# A minibinder for a GCN5-related N-acetyltransferase from Nostoc

The binder covers a largely nonpolar patch of a GCN5-related N-acetyltransferase from Nostoc, where valines, methionines and a loop tyrosine lie beside polar glutamines. Every structure and binding outcome here is computed, not measured.

Target sequence: MEFQLRQANKDDWDFIWSLRVVTMKDMIAQSYGWDENIQRSYAQESLTGKLILVYGVAVGVITFSDWGEQLHLTWLAIVPQMQRQGLGSNLIQYCQQQATKLGKPLTLQVLRNNPAVSLYRRFGFEISEQNTSDKCKDARLMRW

Starting binder, 71 residues: MTIRERTYTYPPDGFILRIPSENGRVRLLFIDADGREYEKTYEFPAGDYAAEQAAILSFLAEVVRERRRRR

Computed backbone of the complex, before any changes:
């Protein structure tokens, strides 16, 4: 499935926030708890990321942080309606290609209750034990 | 924005068009590179942004599934 990327901006806030709520709230509430102020702060970081578009329609967000020695996938989310259609796999491959271009490993954090863990493992990510620290009892760092 | 564009005036290939009409109905239209038209009309309360976005995403998912099956 083809997709396009567009730089996010302040006018995308409503989409980004609604995407955060619909894709993350239940898992976070069941994990370390949903604090709306904290979660709005995290979602605000995605204004520096990119929107994922299919046929001109925003369907998700992808945000990277370059941590010097590694590329970190800060957030990758797709609206529920577009999940399980192969888009997630194509986006993971896109992320891996970006890390390869930089010559860096790719890392991400995933909540223990997130079913996407198995998908990441199929793409060669492995759980890293070094970052199970403060909030990491409920989340795992994965590395590719 | 307008329905009259559907004959020979259309956006670049691969964009979903939102064509509002009276009584809270919205016509969603996608025209592929071969000129094939995919269309569905939705009805929701006026000003219900969440319902409209859900309809757009539902139509998008249907278009994507149908185009995958034709490949």
């Amino acid at each position: 499935m083809e997709f396009q990327l567009r730089q996010a901006n302040k006018d995308d806030w409503d989409f980004i926030w609604s995407l955060r709520v619909v894709t993350m709230k239940d898992m976070i509430a069941q994990s370390y708890g949903w604090d709306e102020n904290i979660q709005r702060s995290y979602a605000q970081e995605s204004l520096t990321g990119k929107l994922i578009l299919v046929y001109g329609v925003a369907v998700g967000v992808i945000t990277f942080s370059d941590w010097g020695e590694q590329l970190h996938l800060t957030w990758l989310a797709i609206v529920p309606q577009m999940q399980r259609q192969g888009l997630g796999s194509n986006l993971i491959q896109y992320c891996q290609q970006q890390a390869t271009k930089l010559g860096k490993p790719l890392t991400l954090q995933v909540l223990r209750n997130n079913p996407a863990v198995s998908l990441y493992r199929r793409f060669g990510f492995e759980i890293s034990e070094q970052n199970t620290s403060d909030k990491c009892k409920d989340a795992r760092l994965m590395r590719w | 924005m307008t329905i009259r564009e559907r004959t020979y005036t259309y956006p670049p290939d691969g964009f979903i068009l939102r064509i509002p009409s009276e009584n809270g109905r919205v016509r969603l239209l996608f025209i592929d590179a071969d000129g094939r038209e995919y269309e569905k009309t939705y009805e929701f309360p006026a000003g219900d942004y969440a319902a409209e976005q859900a309809a757009i995403l539902s139509f998008l998912a249907e278009v994507v599934r149908e185009r995958r099956r034709r490949r």

A binder loop, strand and helix surround target Tyr55, and the helix continues across target Val57, Met82 and Gln81. Each step tests replacements in the binder against the parent sequence, the best design so far.

## Step 1: asparagine in place of Ala54, lysine in place of Arg68

Is this variant a gain, a loss or neutral for binding?

Result: Neutral in the prediction, so the parent sequence stays. On the binder's helix, Asn54 adds a hydrogen bond to target Gln81, which alanine's side chain cannot make. Lys68 keeps arginine's bond to the target Gln85 backbone. Binder Ile16 stops packing against target Tyr55, possibly offsetting the new bond.

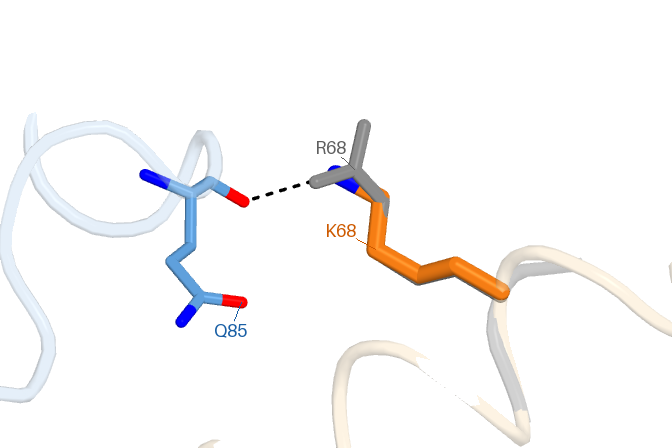
Lysine in place of Arg68 beside target Gln85, with the old side chain gray, the new one orange and target residues blue. Only one of the repeated predictions is pictured each time, with dashes for its possible hydrogen bonds; the text counts only contacts that most of the models share.

## Step 2: valine in place of Ile16, tryptophan in place of Phe30

Would this variant lose its grip on the target?

Result: Yes, its predicted grip loosens, and its position becomes uncertain. In the parent sequence, loop residue Ile16 bonds backbone to backbone with target Tyr55 and touches both it and Val57. Binder Phe30 meets that tyrosine from a strand. Shrinking one neighbour while enlarging the other may spoil the fit.

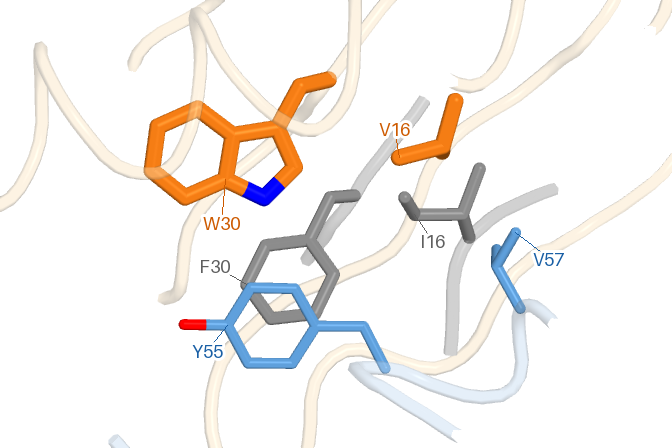
Valine in place of Ile16 and tryptophan in place of Phe30, with target Tyr55 and Val57.

## Step 3: glutamine in place of Phe15, threonine in place of Ile16, isoleucine in place of Val64

Is binding lower or higher after these replacements?

Result: Lower, as computed, with no reliable placement. Binder Phe15 normally rests on target Gly56, and Val64 on target Met1 and Met82. Threonine may be too small and polar to reproduce Ile16's packing, though any of the three could be responsible.

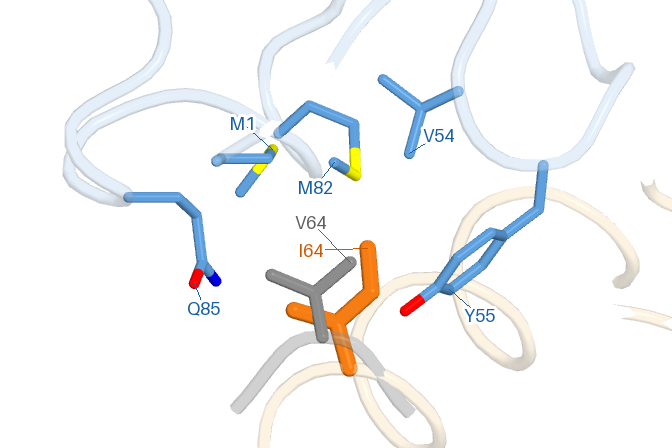
Isoleucine in place of Val64, near target Met1, Tyr55 and Met82.

## Step 4: tryptophan in place of Phe30, leucine in place of Val64

Is this variant worse at binding than the parent sequence?

Result: Yes, it is predicted to be far worse, with no convincing bound arrangement. Both replacements stay hydrophobic but add bulk, which may crowd target Tyr55 and the methionines that binder Val64 touches.

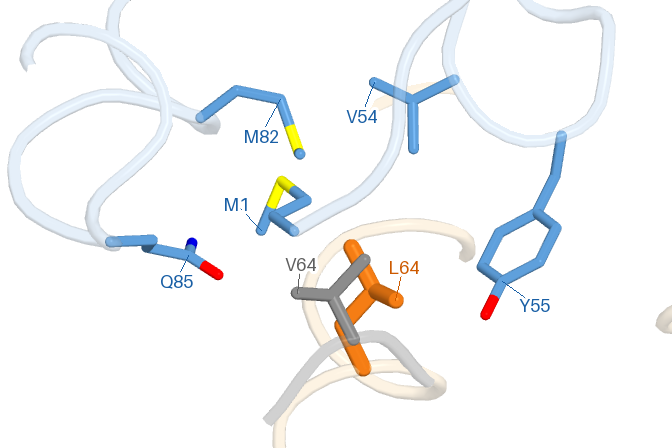
Leucine in place of Val64, near target Met1 and Met82.

## Step 5: proline in place of Phe15, leucine in place of Phe30, asparagine in place of Leu57

Can these replacements be regarded as beneficial?

Result: No, they are strongly detrimental to modelled binding, and the docking is unresolved. The binder gives up aromatic rings beside target Gly56 and Tyr55, and a helical leucine against target Val79 and Gln81. Proline may also distort the loop.

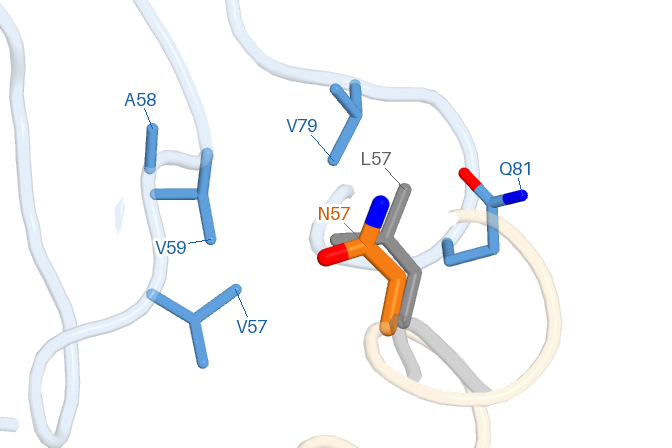
Asparagine in place of Leu57, laid onto the parent sequence's pose near target Val79 and Gln81.

## Step 6: tyrosine in place of Phe15, histidine in place of Ala61, methionine in place of Arg67

How does this combination affect binding?

Result: Very unfavourably in the prediction, which finds no dependable complex. Methionine cannot reproduce binder Arg67's hydrogen bond to target Tyr55, and histidine may be too large where Ala61 meets target Gln81. The loop's added hydroxyl cannot be judged separately.

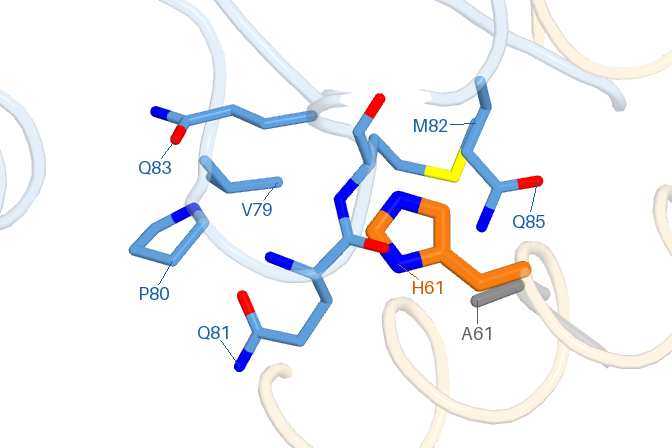
Histidine in place of Ala61, laid onto the parent sequence's pose near target Gln81 and Met82.

## Step 7: valine in place of Leu57, alanine in place of Arg67

Does this pair bring a gain, a loss or no change?

Result: A large predicted loss, leaving the binder's location in doubt. Valine may fall short of target Val79 and Gln81, while alanine offers neither arginine's hydrogen bond nor its long packing surface to target Tyr55.

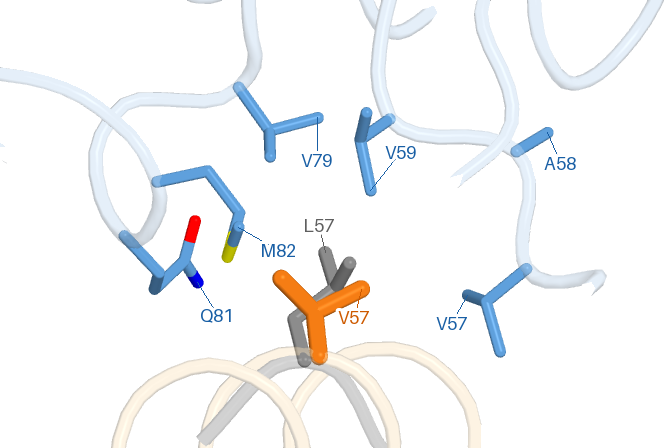
Valine in place of Leu57, near target Val79 and Gln81.

## Step 8: lysine in place of Phe15, tyrosine in place of Leu60

Would the binder's hold weaken?

Result: Yes, it is expected to weaken greatly, and no trustworthy pose emerges. Binder Leu60 sits centrally among target Val54, Tyr55, Val57 and Met82, where a rigid ring may not fit. Lysine also brings a charge beside target Gly56.

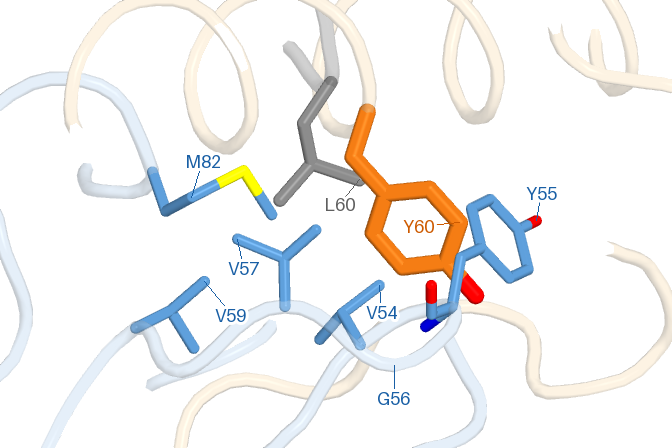
Tyrosine in place of Leu60, laid onto the parent sequence's pose among target Val54, Tyr55, Val57 and Met82.

## Step 9: arginine in place of Ala54, proline in place of Ala61

Does binding fall or rise?

Result: It falls steeply in the model, with no clear binding position. Binder Ala54 has no stable contact to lose, but Ala61 lies against target Gln81. Proline lacks a backbone amide hydrogen and plausibly disrupts this helix, although arginine may contribute.

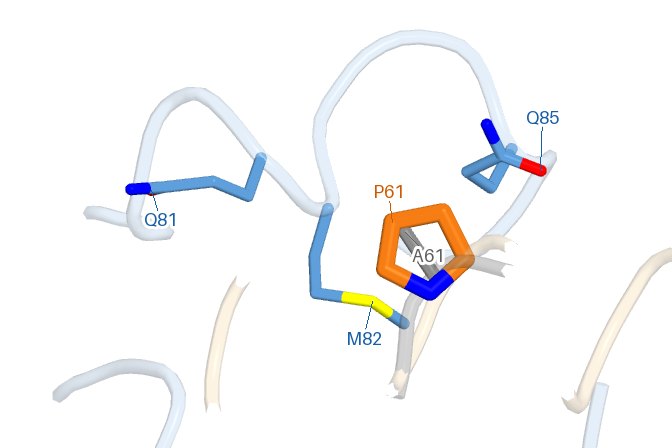
Proline in place of Ala61, near target Gln81 and Met82.

## Step 10: valine in place of Gly14, leucine in place of Phe30

Does this variant bind less well than the parent sequence?

Result: Yes, its computed binding is worse. Binder Gly14 only grazes the target, whereas Val14 packs against target Tyr55, as do binder Leu30 and now Tyr10. However, binder Phe15 leaves target Gly56, and Ile16 loses its backbone bond and packing with Tyr55. The loop's original register seems to matter more than extra nonpolar contact.

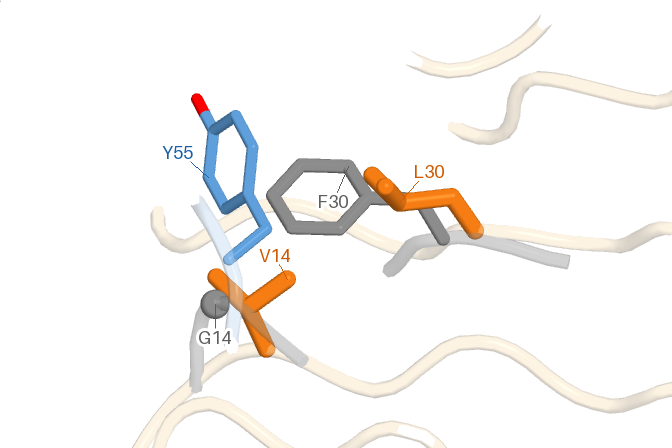
Valine in place of Gly14 and leucine in place of Phe30, beside target Tyr55.

## Step 11: alanine in place of Leu60, leucine in place of Ala61, lysine in place of Val64

Do these replacements help the binder engage the target?

Result: No, they are predicted to be highly detrimental, and the complex is poorly defined. Alanine probably leaves a gap over the target's valines, leucine adds bulk by target Gln81, and lysine brings charge to the target's methionines.

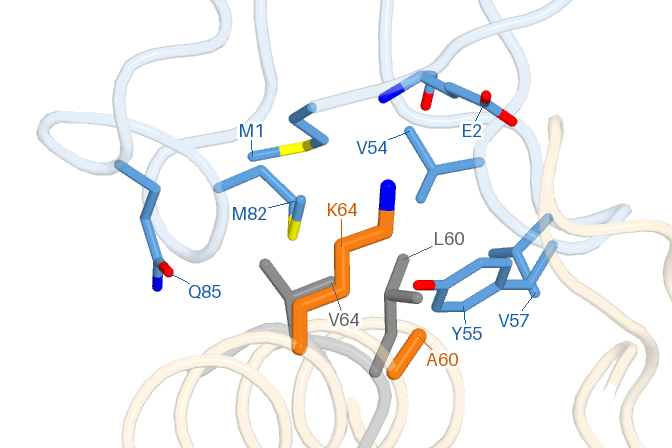
Alanine in place of Leu60 and lysine in place of Val64, laid onto the parent sequence's pose near target Met1, Val54 and Met82.

## Step 12: alanine in place of Phe30, phenylalanine in place of Ser58

What is the effect on binding?

Result: Very unfavourable, as modelled, with no settled pose. Removing binder Phe30's ring probably strips support from target Tyr55. The new ring goes to a helix position that has no consistent target contact.

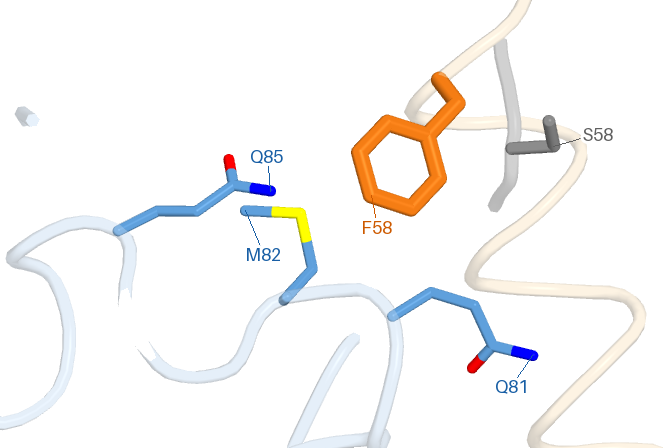
Phenylalanine in place of Ser58, near target Gln81 and Gln85.

## Step 13: tryptophan in place of Phe30, asparagine in place of Arg68

Is this a gain, a loss or neutral?

Result: A predicted loss, with uncertain placement. Asparagine may be too short to reach the target Gln85 backbone as arginine does. Tryptophan beside target Tyr55 again accompanies a decline, though never as the only replacement.

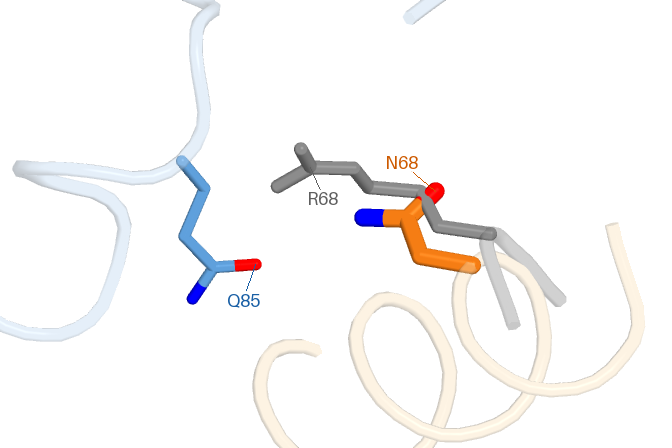
Asparagine in place of Arg68, near target Gln85.

## Step 14: glutamine in place of Tyr10, asparagine in place of Phe15, lysine in place of Arg68

Would this variant's grip loosen?

Result: No, it is predicted to tighten, and this becomes the parent sequence. Binder Asn15 keeps phenylalanine's contact with target Gly56, adds packing on Tyr55, and uses its amide to bond to the Gly56 backbone. Lys68 retains the bond to target Gln85's backbone, while position 10 makes no lasting contact before or after. Asn15 is a plausible contributor, but is not tested alone.

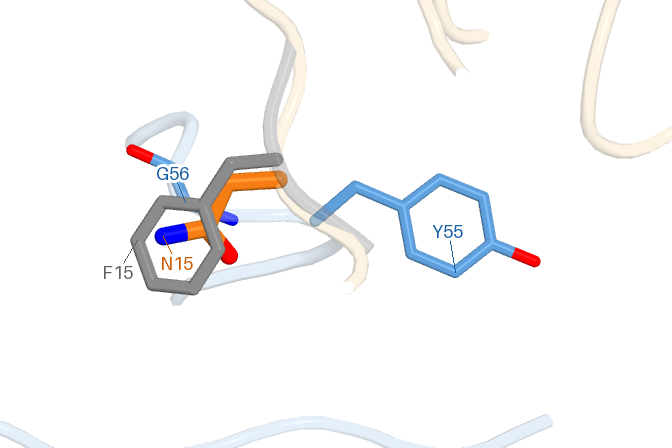
Asparagine in place of Phe15, beside target Tyr55 and Gly56.

## Step 15: threonine in place of Ile16, tyrosine in place of Leu57, asparagine in place of Leu60

Is binding lower or higher with this trio?

Result: Much lower in the computation, which cannot place the binder reliably. Polar groups enter three hydrophobic positions, probably undermining the packing over target Tyr55, Val57, Val79 and Met82.

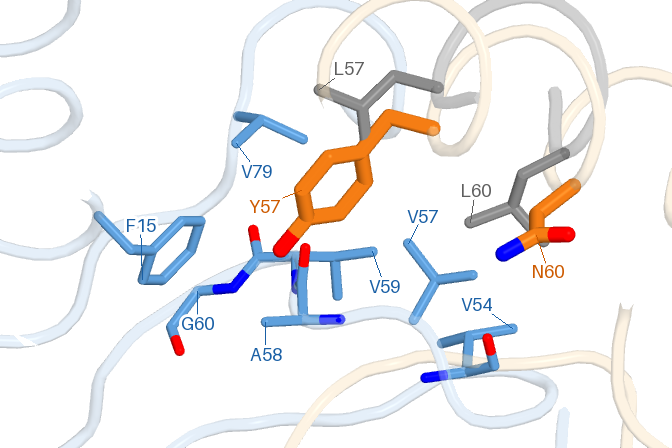
Tyrosine in place of Leu57 and asparagine in place of Leu60, laid onto the parent sequence's pose near target Val57 and Val79.

## Step 16: phenylalanine in place of Arg36, histidine in place of Ala55

Is this variant a poorer binder than the parent sequence?

Result: Yes, it is predicted to be poorer. Neither the strand position nor the helix position steadily touches the target, before or after. Yet the binder shifts: Asn15 loses its bond to target Gly56 and its packing on Tyr55, and Ile16 loses its backbone bond. The contacts do not explain the shift.

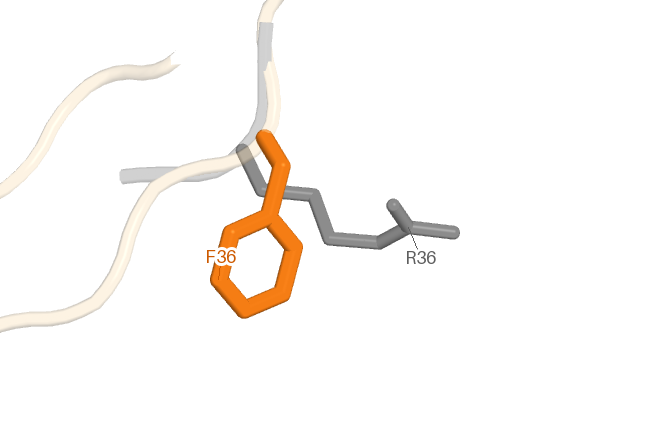
Phenylalanine in place of Arg36, with no target residue close enough to draw.

## Step 17: histidine in place of Leu57, glycine in place of Val64

Is this pair beneficial?

Result: No, modelled binding suffers severely, and no firm pose appears. Histidine may suit target Val79 less well than leucine does. Glycine removes the side chain touching target Met1 and may destabilise the helix.

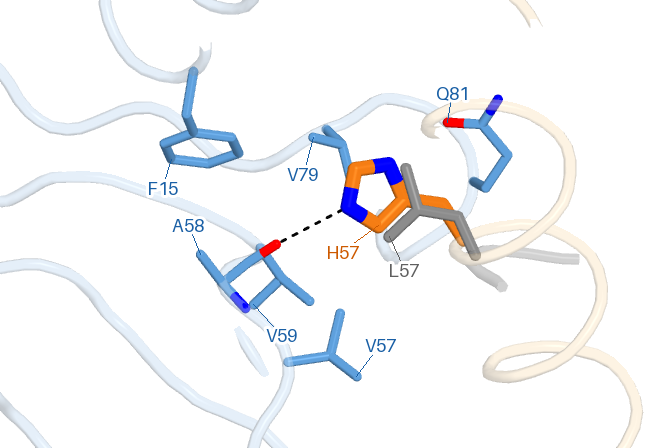
Histidine in place of Leu57, near target Val79 and Gln81.

## Step 18: asparagine in place of Ala54, histidine in place of Ala55

What do these replacements do to binding?

Result: They are favourable: predicted binding improves, and both enter the parent sequence. Binder Asn54 hydrogen-bonds to target Gln81, while His55, like the alanine, has no steady contact. Binder Tyr49 now packs on target Phe15 and bonds to its backbone. Asn54 makes the same bond in step 1 without a gain, so the wider footprint or the changed background may matter.

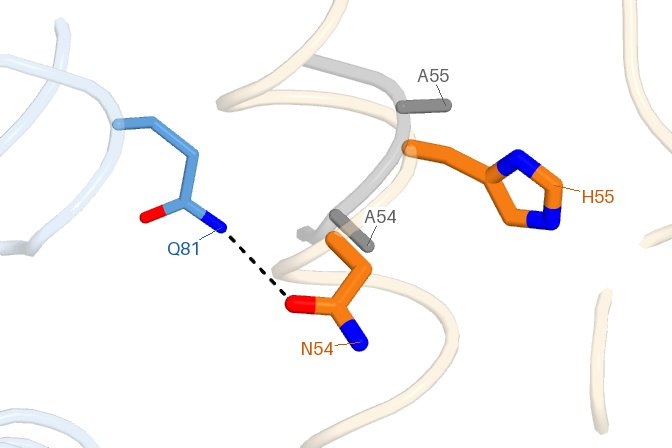
Asparagine in place of Ala54 and histidine in place of Ala55, with target Gln81.

## Step 19: aspartate in place of Ser58, valine in place of Leu60

Does this variant gain, lose or stay level?

Result: It stays about level in the prediction, and the parent sequence is kept. Binder Asp58, like serine, only brushes target Gln81. Val60 retains target Val54, Val57 and Met82 but loses Tyr55. Binder Val64 gains packing on that tyrosine, perhaps compensating, while Arg67 loses its own.

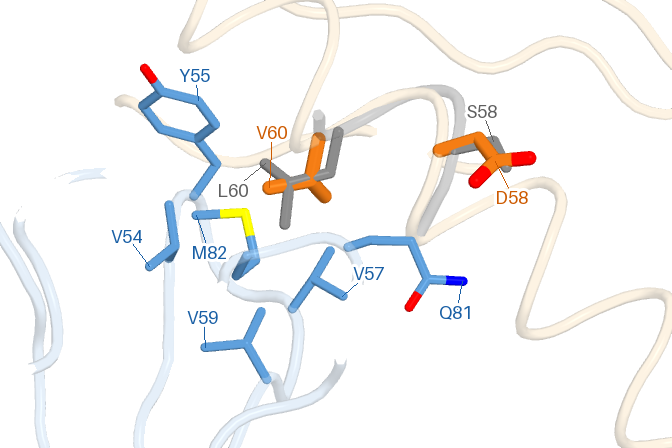
Aspartate in place of Ser58 and valine in place of Leu60, near target Val54, Tyr55, Val57, Gln81 and Met82.

## The final design

The best design overall comes from step 18 and carries Gln10, Asn15, Asn54, His55 and Lys68. It is predicted to bind far better than the starting binder, with a confidently modelled interface.

Final sequence: MTIRERTYTQPPDGNILRIPSENGRVRLLFIDADGREYEKTYEFPAGDYAAEQNHILSFLAEVVRERKRRR

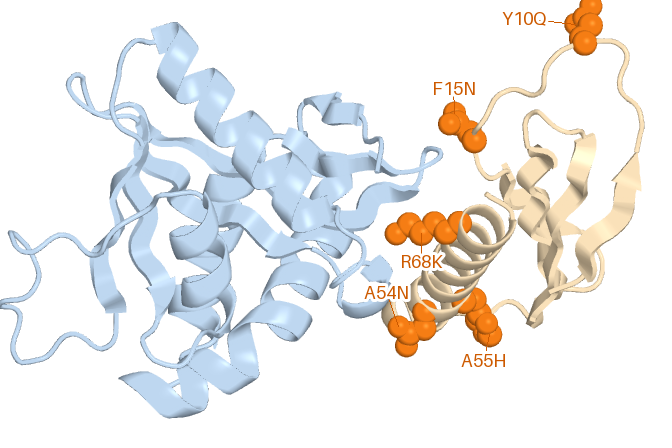
The final complex, with the target pale blue, the binder pale orange and side chains that differ from the start as orange spheres.

## What does this target want from a binder?

The predictions favor enclosing target Tyr55 with binder Ile16, Phe30, Val63 and Arg67, while the loop hydrogen-bonds to the target backbone through Ile16 and a small amide, Asn15. Along the binder's helix, they favor aliphatic side chains at 56, 57, 60 and 64 over the target's valines and methionines, with valine tolerated at 60, and a small residue at 61.

At the edges, the favored design uses hydrogen-bonding side chains. Binder Asn54 meets target Gln81, and long, basic Lys68 reaches target Gln85. Binder Tyr49 covers target Asp14, Phe15 and Ser18.

The predictions argue against polar or bulky residues in the hydrophobic centre, proline or glycine on the helix's binding face, resizing binder Phe30, removing Arg67 and displacing the loop. Because replacements always come in groups, these warnings are inferences about individual positions.